An antibody Fv modelled against a Flavobacterium DUF6896 domain

The target is a DUF6896 domain-containing protein from Flavobacterium, and the sequence used may represent one domain of it.

Target sequence: MEEIVNTYVSFIKEFEAILKHKYSIKENPRYFAGTLFDKKGIIDNYRYQFHGAGCRIEKDDVICEYDSIFSKGNEIDFSLWKITTFVETHPKYKILNLSNEFIEQELYKLIQKEMLSFQIINNCVFQVYQI

The site is largely helical. One stretch presents W81 and T84, and another runs from N100 through E101, E104 and Y108 to Q112. Loops add the hydrophobic F118, I120 and F126, while H51 and E65 lie on strands. The binder is an antibody Fv.

Starting design: VH: EVQLEESGPELVRPGTSVKISCKASGYLFTLFAIGWVKQRPGHGFEWIGDISPNNGYTTNNEKFRGKAILTADTSSSTAYMQLSSLTSEDSAVYFCARPVLGMRPYYYWGQGTSVTVSS VL: DIVLTQAAFSNPVTLGASASISCRSSKSLLDEGGKNELYWYLQKPGQSPQLLIYQAYKRASGAPDRFSGSGSGTDFTLRISRVEAEDVGVYYCAQAYDRPYTFGGGTKLEIK

Numbering is sequential along each chain and follows no antibody scheme. Binder residues carry the prefix VH or VL, and residues without a prefix belong to the target. All structures are predicted, and every outcome is computed from their interfaces, with nothing measured.

In the starting model, CDR-H3 lies against W81 and the helix bearing E104, which forms a salt bridge with VH R98. CDR-H1 reaches Y108, F118 and F126. Each variant is built on and compared with the reference, the best design up to that point.

The first variant is VH L101->I/M103->I, in CDR-H3. VH L101 packs against W81, T84, I103, E104, L107 and F126, with backbone hydrogen bonds to N100 and E104, and VH M103 rests on N100. The modelled interface improves, and this variant becomes the reference. VH I101 keeps both hydrogen bonds but packs only on W81, I103 and E104, while VH I103 still meets N100. Elsewhere, the VH G26 backbone gains a hydrogen bond to Q105 and VH V100 reaches E104. The β-branched isoleucines may steady the loop, although neither can be credited alone.

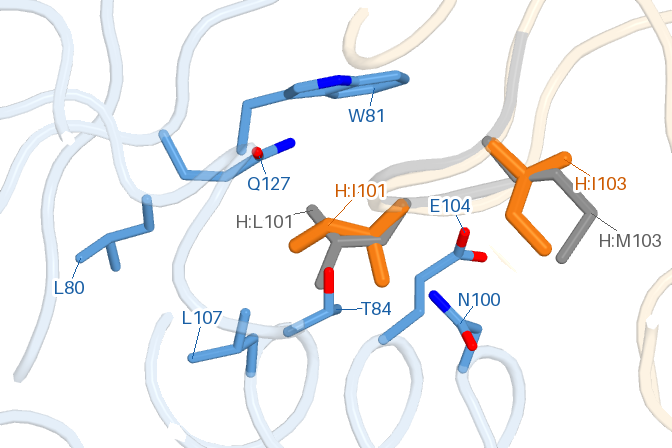
VH L101->I/M103->I beside W81, T84, N100 and E104, with old side chains gray, new ones orange and target residues blue. The close-ups each come from a single predicted structure, whose polar contacts are dashed; some don't hold up in repeat predictions, and the text doesn't count them.

VH T58->H/VL K35->H alters CDR-H2 and CDR-L1. VH T58 has no lasting target contact, and VL K35 forms a salt bridge with E65 while lying near the like-charged R56. Predicted affinity is essentially unchanged, so the reference stands. VH H58 stays out of contact, and VL H35 hydrogen bonds to E65. Losing the salt bridge may be offset by relief of the repulsion from R56.

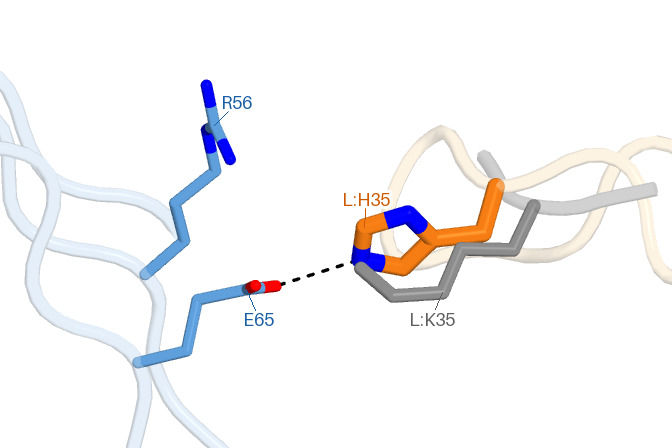
VL K35->H with target residues R56 and E65.

In VH G102->E/Y108->R, both mutations fall in CDR-H3. VH G102 grazes W81, T84 and N100, and VH Y108 lightly touches E101. The pair is predicted to destabilize the complex severely and is dropped. No reliable binding arrangement emerges, so new contacts cannot be read. Glutamate may crowd a spot suited to glycine, or arginine may disturb the base of the loop, but the two effects are not separated.

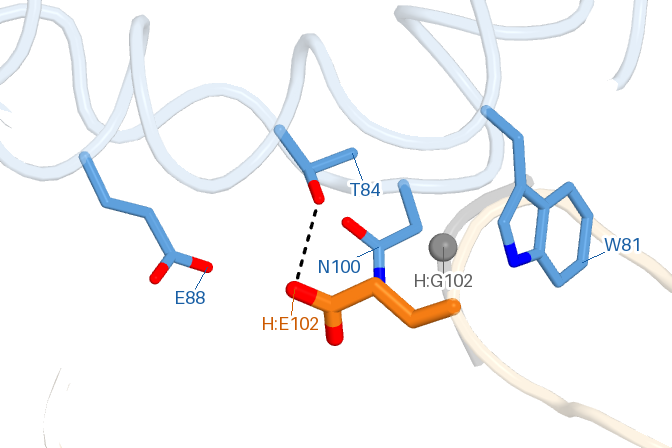
VH G102->E with target residues W81, T84, E88 and N100.

The next variant is VH I51->F/VL E32->L. VH I51 in CDR-H2 does not engage the target, whereas VL E32 in CDR-L1 lies against H51. The modelled interface holds about level, and neither mutation is kept. VH F51 makes no steady contact and VL L32 only brushes H51, suggesting that the added hydrophobic surface finds little to cover.

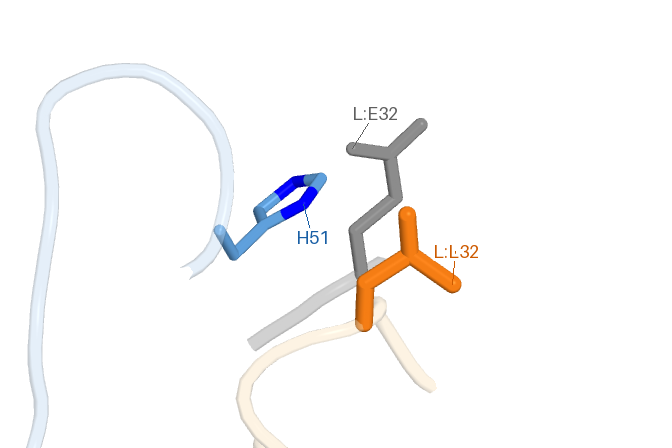
VL E32->L with target residue H51.

VH V100->F enlarges a CDR-H3 side chain that sits against N100, E101 and E104. Predicted affinity falls sharply, and the valine stays. The Fv can no longer be placed on the target with confidence. The likely reason is that valine fits closely against the helix, leaving too little room for an aromatic ring.

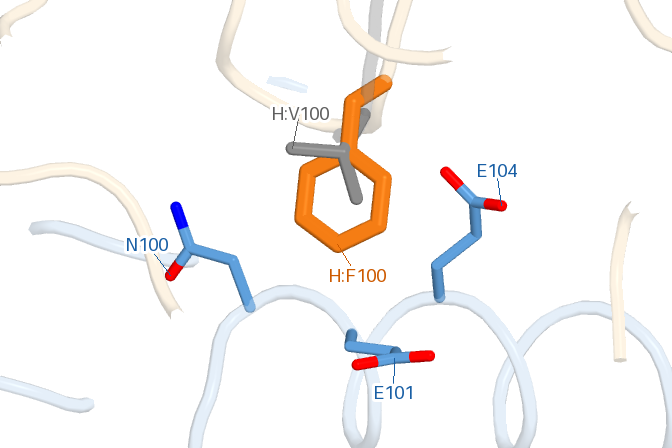
VH V100->F with target residues N100, E101 and E104.

VH F32->Y adds a hydroxyl to a CDR-H1 ring that contacts W81 and E104. Predicted binding stays much the same, and the reference is retained. Tyrosine preserves both contacts and adds a hydrogen bond to E104. That bond may do little more than repay the cost of removing water from the two polar groups.

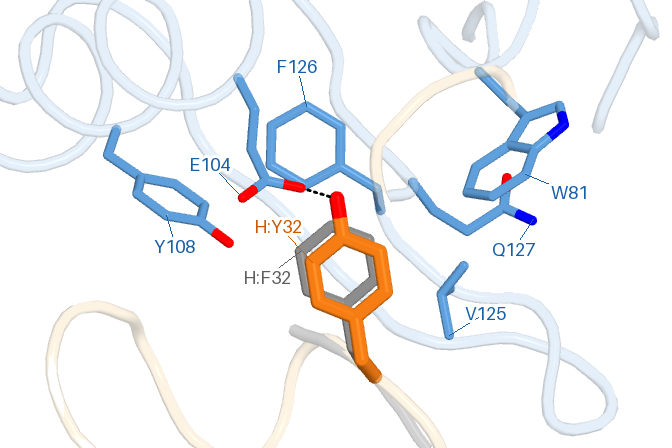
VH F32->Y with target residues W81, E104, Y108 and F126.

VH L31->V/V100->P changes CDR-H1 and CDR-H3 together. VH L31 rests on F118, and VH V100 on N100, E101 and E104. The modelled interface deteriorates greatly, and the variant is set aside. The Fv shifts, with VH V31 now meeting W81 and VH P100 out of steady contact. VH L28 leaves F118, VH N54 leaves I120, and VH I101 loses its backbone hydrogen bond to N100, although its neighbor VH G102 gains one to W81. Proline may distort CDR-H3, but the shorter side chain at VH 31 could also contribute.

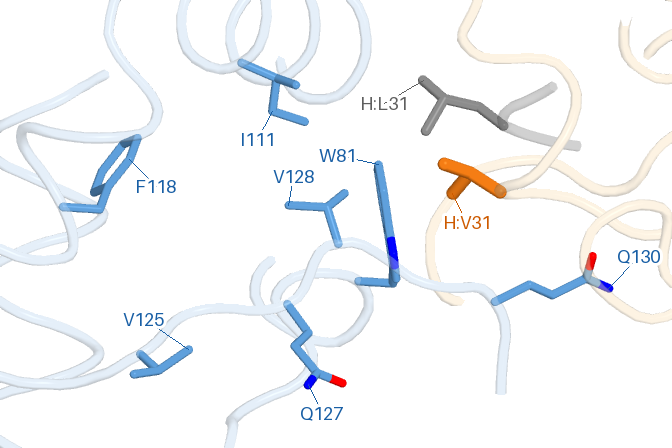
VH L31->V with target residues W81, I111 and F118.

VL K35->S replaces the lysine that pairs with E65 and lies near R56. There is no appreciable change in predicted affinity, and the mutation is not adopted. Serine makes no lasting target contact, while VH I101 picks up T84 and VH G102 forms a backbone hydrogen bond with W81. Together with the histidine result, this suggests that the salt bridge brings little net benefit.

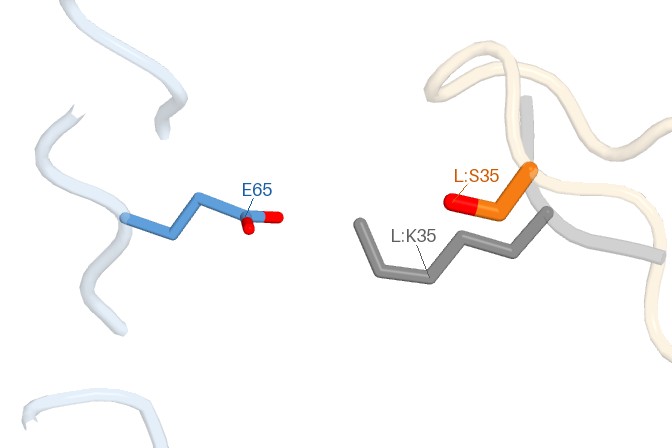
VL K35->S with target residue E65.

In VH L31->Y/S52->Q, the original leucine contacts F118 and the CDR-H2 serine contacts N123. The predicted stability of the complex is about the same, leaving the reference in place. VH Y31 spreads across I111, F118 and F126, and VH Q52 stays on N123. VH L28 meanwhile trades F118 for I111. The hydrophobic patch seems to accept a larger ring, with the packing partly redistributed between the two CDR-H1 residues.

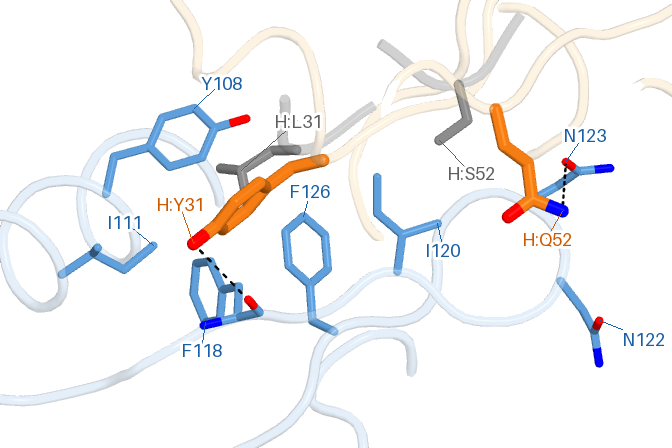
VH L31->Y/S52->Q with target residues I111, F118, N123 and F126.

VH L31->D/T59->I again replaces the leucine on F118, along with a CDR-H2 threonine that has no steady contact. This combination is predicted to diminish binding greatly and is discarded. The Fv moves, and VH D31 lies against Y108 and hydrogen bonds to it, while VH I59 remains unengaged. The VH G26 bond to Q105 and the VH L28 contact with F118 both disappear. A short, charged side chain at a hydrophobic patch is the more plausible cause, though it is not tested alone.

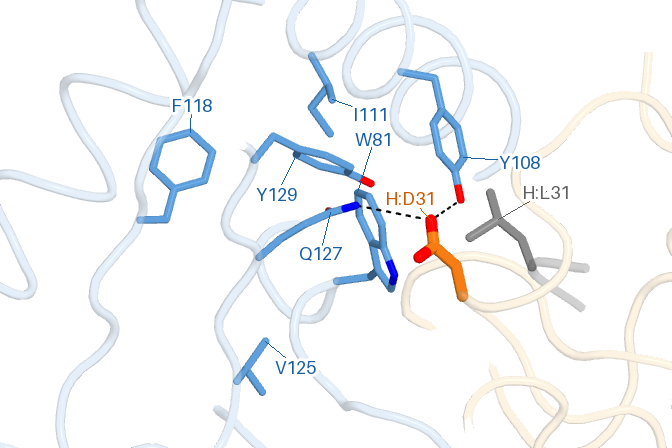
VH L31->D with target residues Y108, I111 and F118.

VH F32->M exchanges the ring that touches W81 and E104 for an unbranched side chain. Predicted affinity rises, and the variant becomes the new reference. Methionine keeps both contacts and also reaches F126. Nearby, VH Y27 and VH L31 gain contact with Y108, and VH L28 gives up F118 while gaining Q112. A flexible side chain probably fits between W81 and F126 more readily than either aromatic residue, letting CDR-H1 settle against the helix.

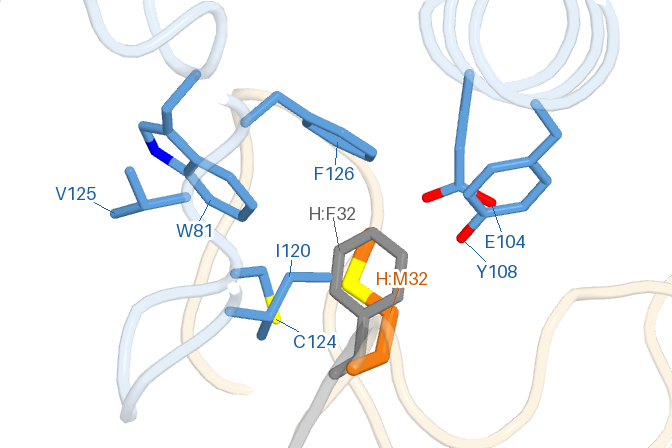
VH F32->M with target residues W81, E104, Y108 and F126.

VL E32->F replaces a glutamate that now only skims Q49, H51 and G52. The modelled interface is effectively unaltered, so the glutamate remains. Phenylalanine makes only glancing contact with Q49 and H51. As with leucine, the position appears too peripheral to reward a hydrophobic group.

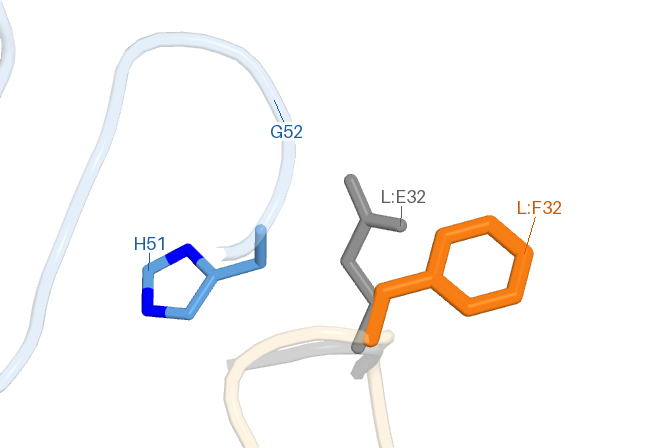
VL E32->F with target residues H51 and G52.

VH T30->I/N54->H changes two residues, in CDR-H1 and CDR-H2, that each lightly touch I120. Predicted binding neither rises nor falls appreciably, and the reference is kept. VH I30 packs against F118 and VH H54 against I120. The contacts do not explain why this closer packing brings no gain.

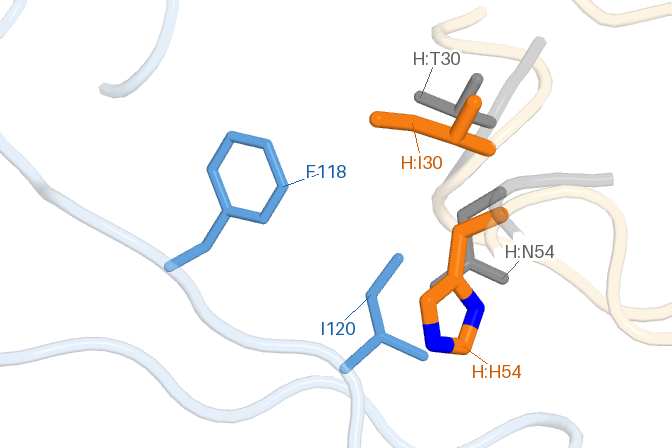
VH T30->I/N54->H with target residues F118 and I120.

VH V100->N puts a polar group of similar size in place of the valine lying on N100, E101 and E104. The mutation is predicted to destabilize the complex strongly and is not carried forward. Asparagine makes only faint contact with those three residues. VH M32 and VH P99 both lose W81, and VH I101 loses T84, while new contacts from VH L31 to I111 and VL E32 to Q49 do not compensate. Taken with the phenylalanine and proline variants, this suggests that valine's shape and nonpolar surface help seat the surrounding loops.

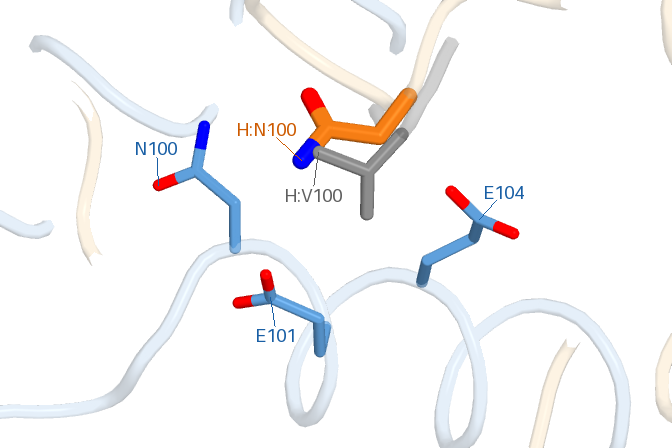
VH V100->N with target residues N100, E101 and E104.

The best design overall carries VH F32->M/L101->I/M103->I. Its modelled interface improves on that of the starting design and is predicted with moderate confidence.

Final design: VH: EVQLEESGPELVRPGTSVKISCKASGYLFTLMAIGWVKQRPGHGFEWIGDISPNNGYTTNNEKFRGKAILTADTSSSTAYMQLSSLTSEDSAVYFCARPVIGIRPYYYWGQGTSVTVSS VL: DIVLTQAAFSNPVTLGASASISCRSSKSLLDEGGKNELYWYLQKPGQSPQLLIYQAYKRASGAPDRFSGSGSGTDFTLRISRVEAEDVGVYYCAQAYDRPYTFGGGTKLEIK

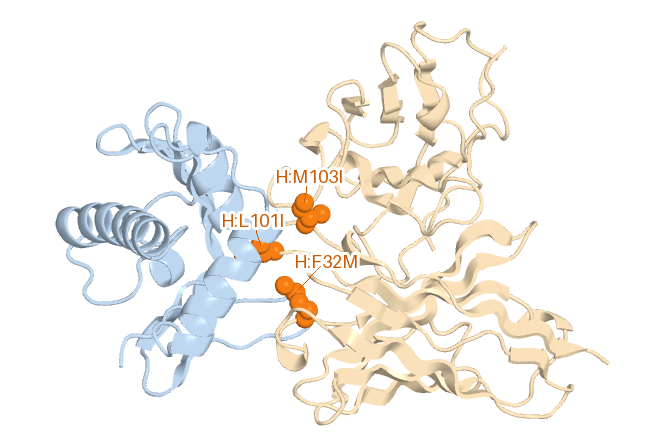
The whole final complex, with the target pale blue, the binder pale orange and side chains that differ from the start as orange spheres.

The predictions favor a binder that covers W81 and the helix from N100 to Q112, chiefly through CDR-H3 and CDR-H1. At the center, they favor a compact, nonpolar valine at VH 100 and isoleucines at VH 101 and VH 103, with the VH 101 backbone bonded to N100 and E104. VH R98 and VH Y107 supply polar partners for E104 and E101, though neither is varied. In CDR-H1, the models prefer flexible methionine at VH 32, against W81 and F126, and a sizeable, largely hydrophobic residue such as leucine or tyrosine at VH 31, near F118.

The models argue against bulky or polar replacements at VH 100. Proline there, valine or aspartate at VH 31, glutamate at VH 102 and arginine at VH 108 are also suspect, although each appears only in a double mutant. VL 32 and VL 35 tolerate substitution but offer no predicted gain.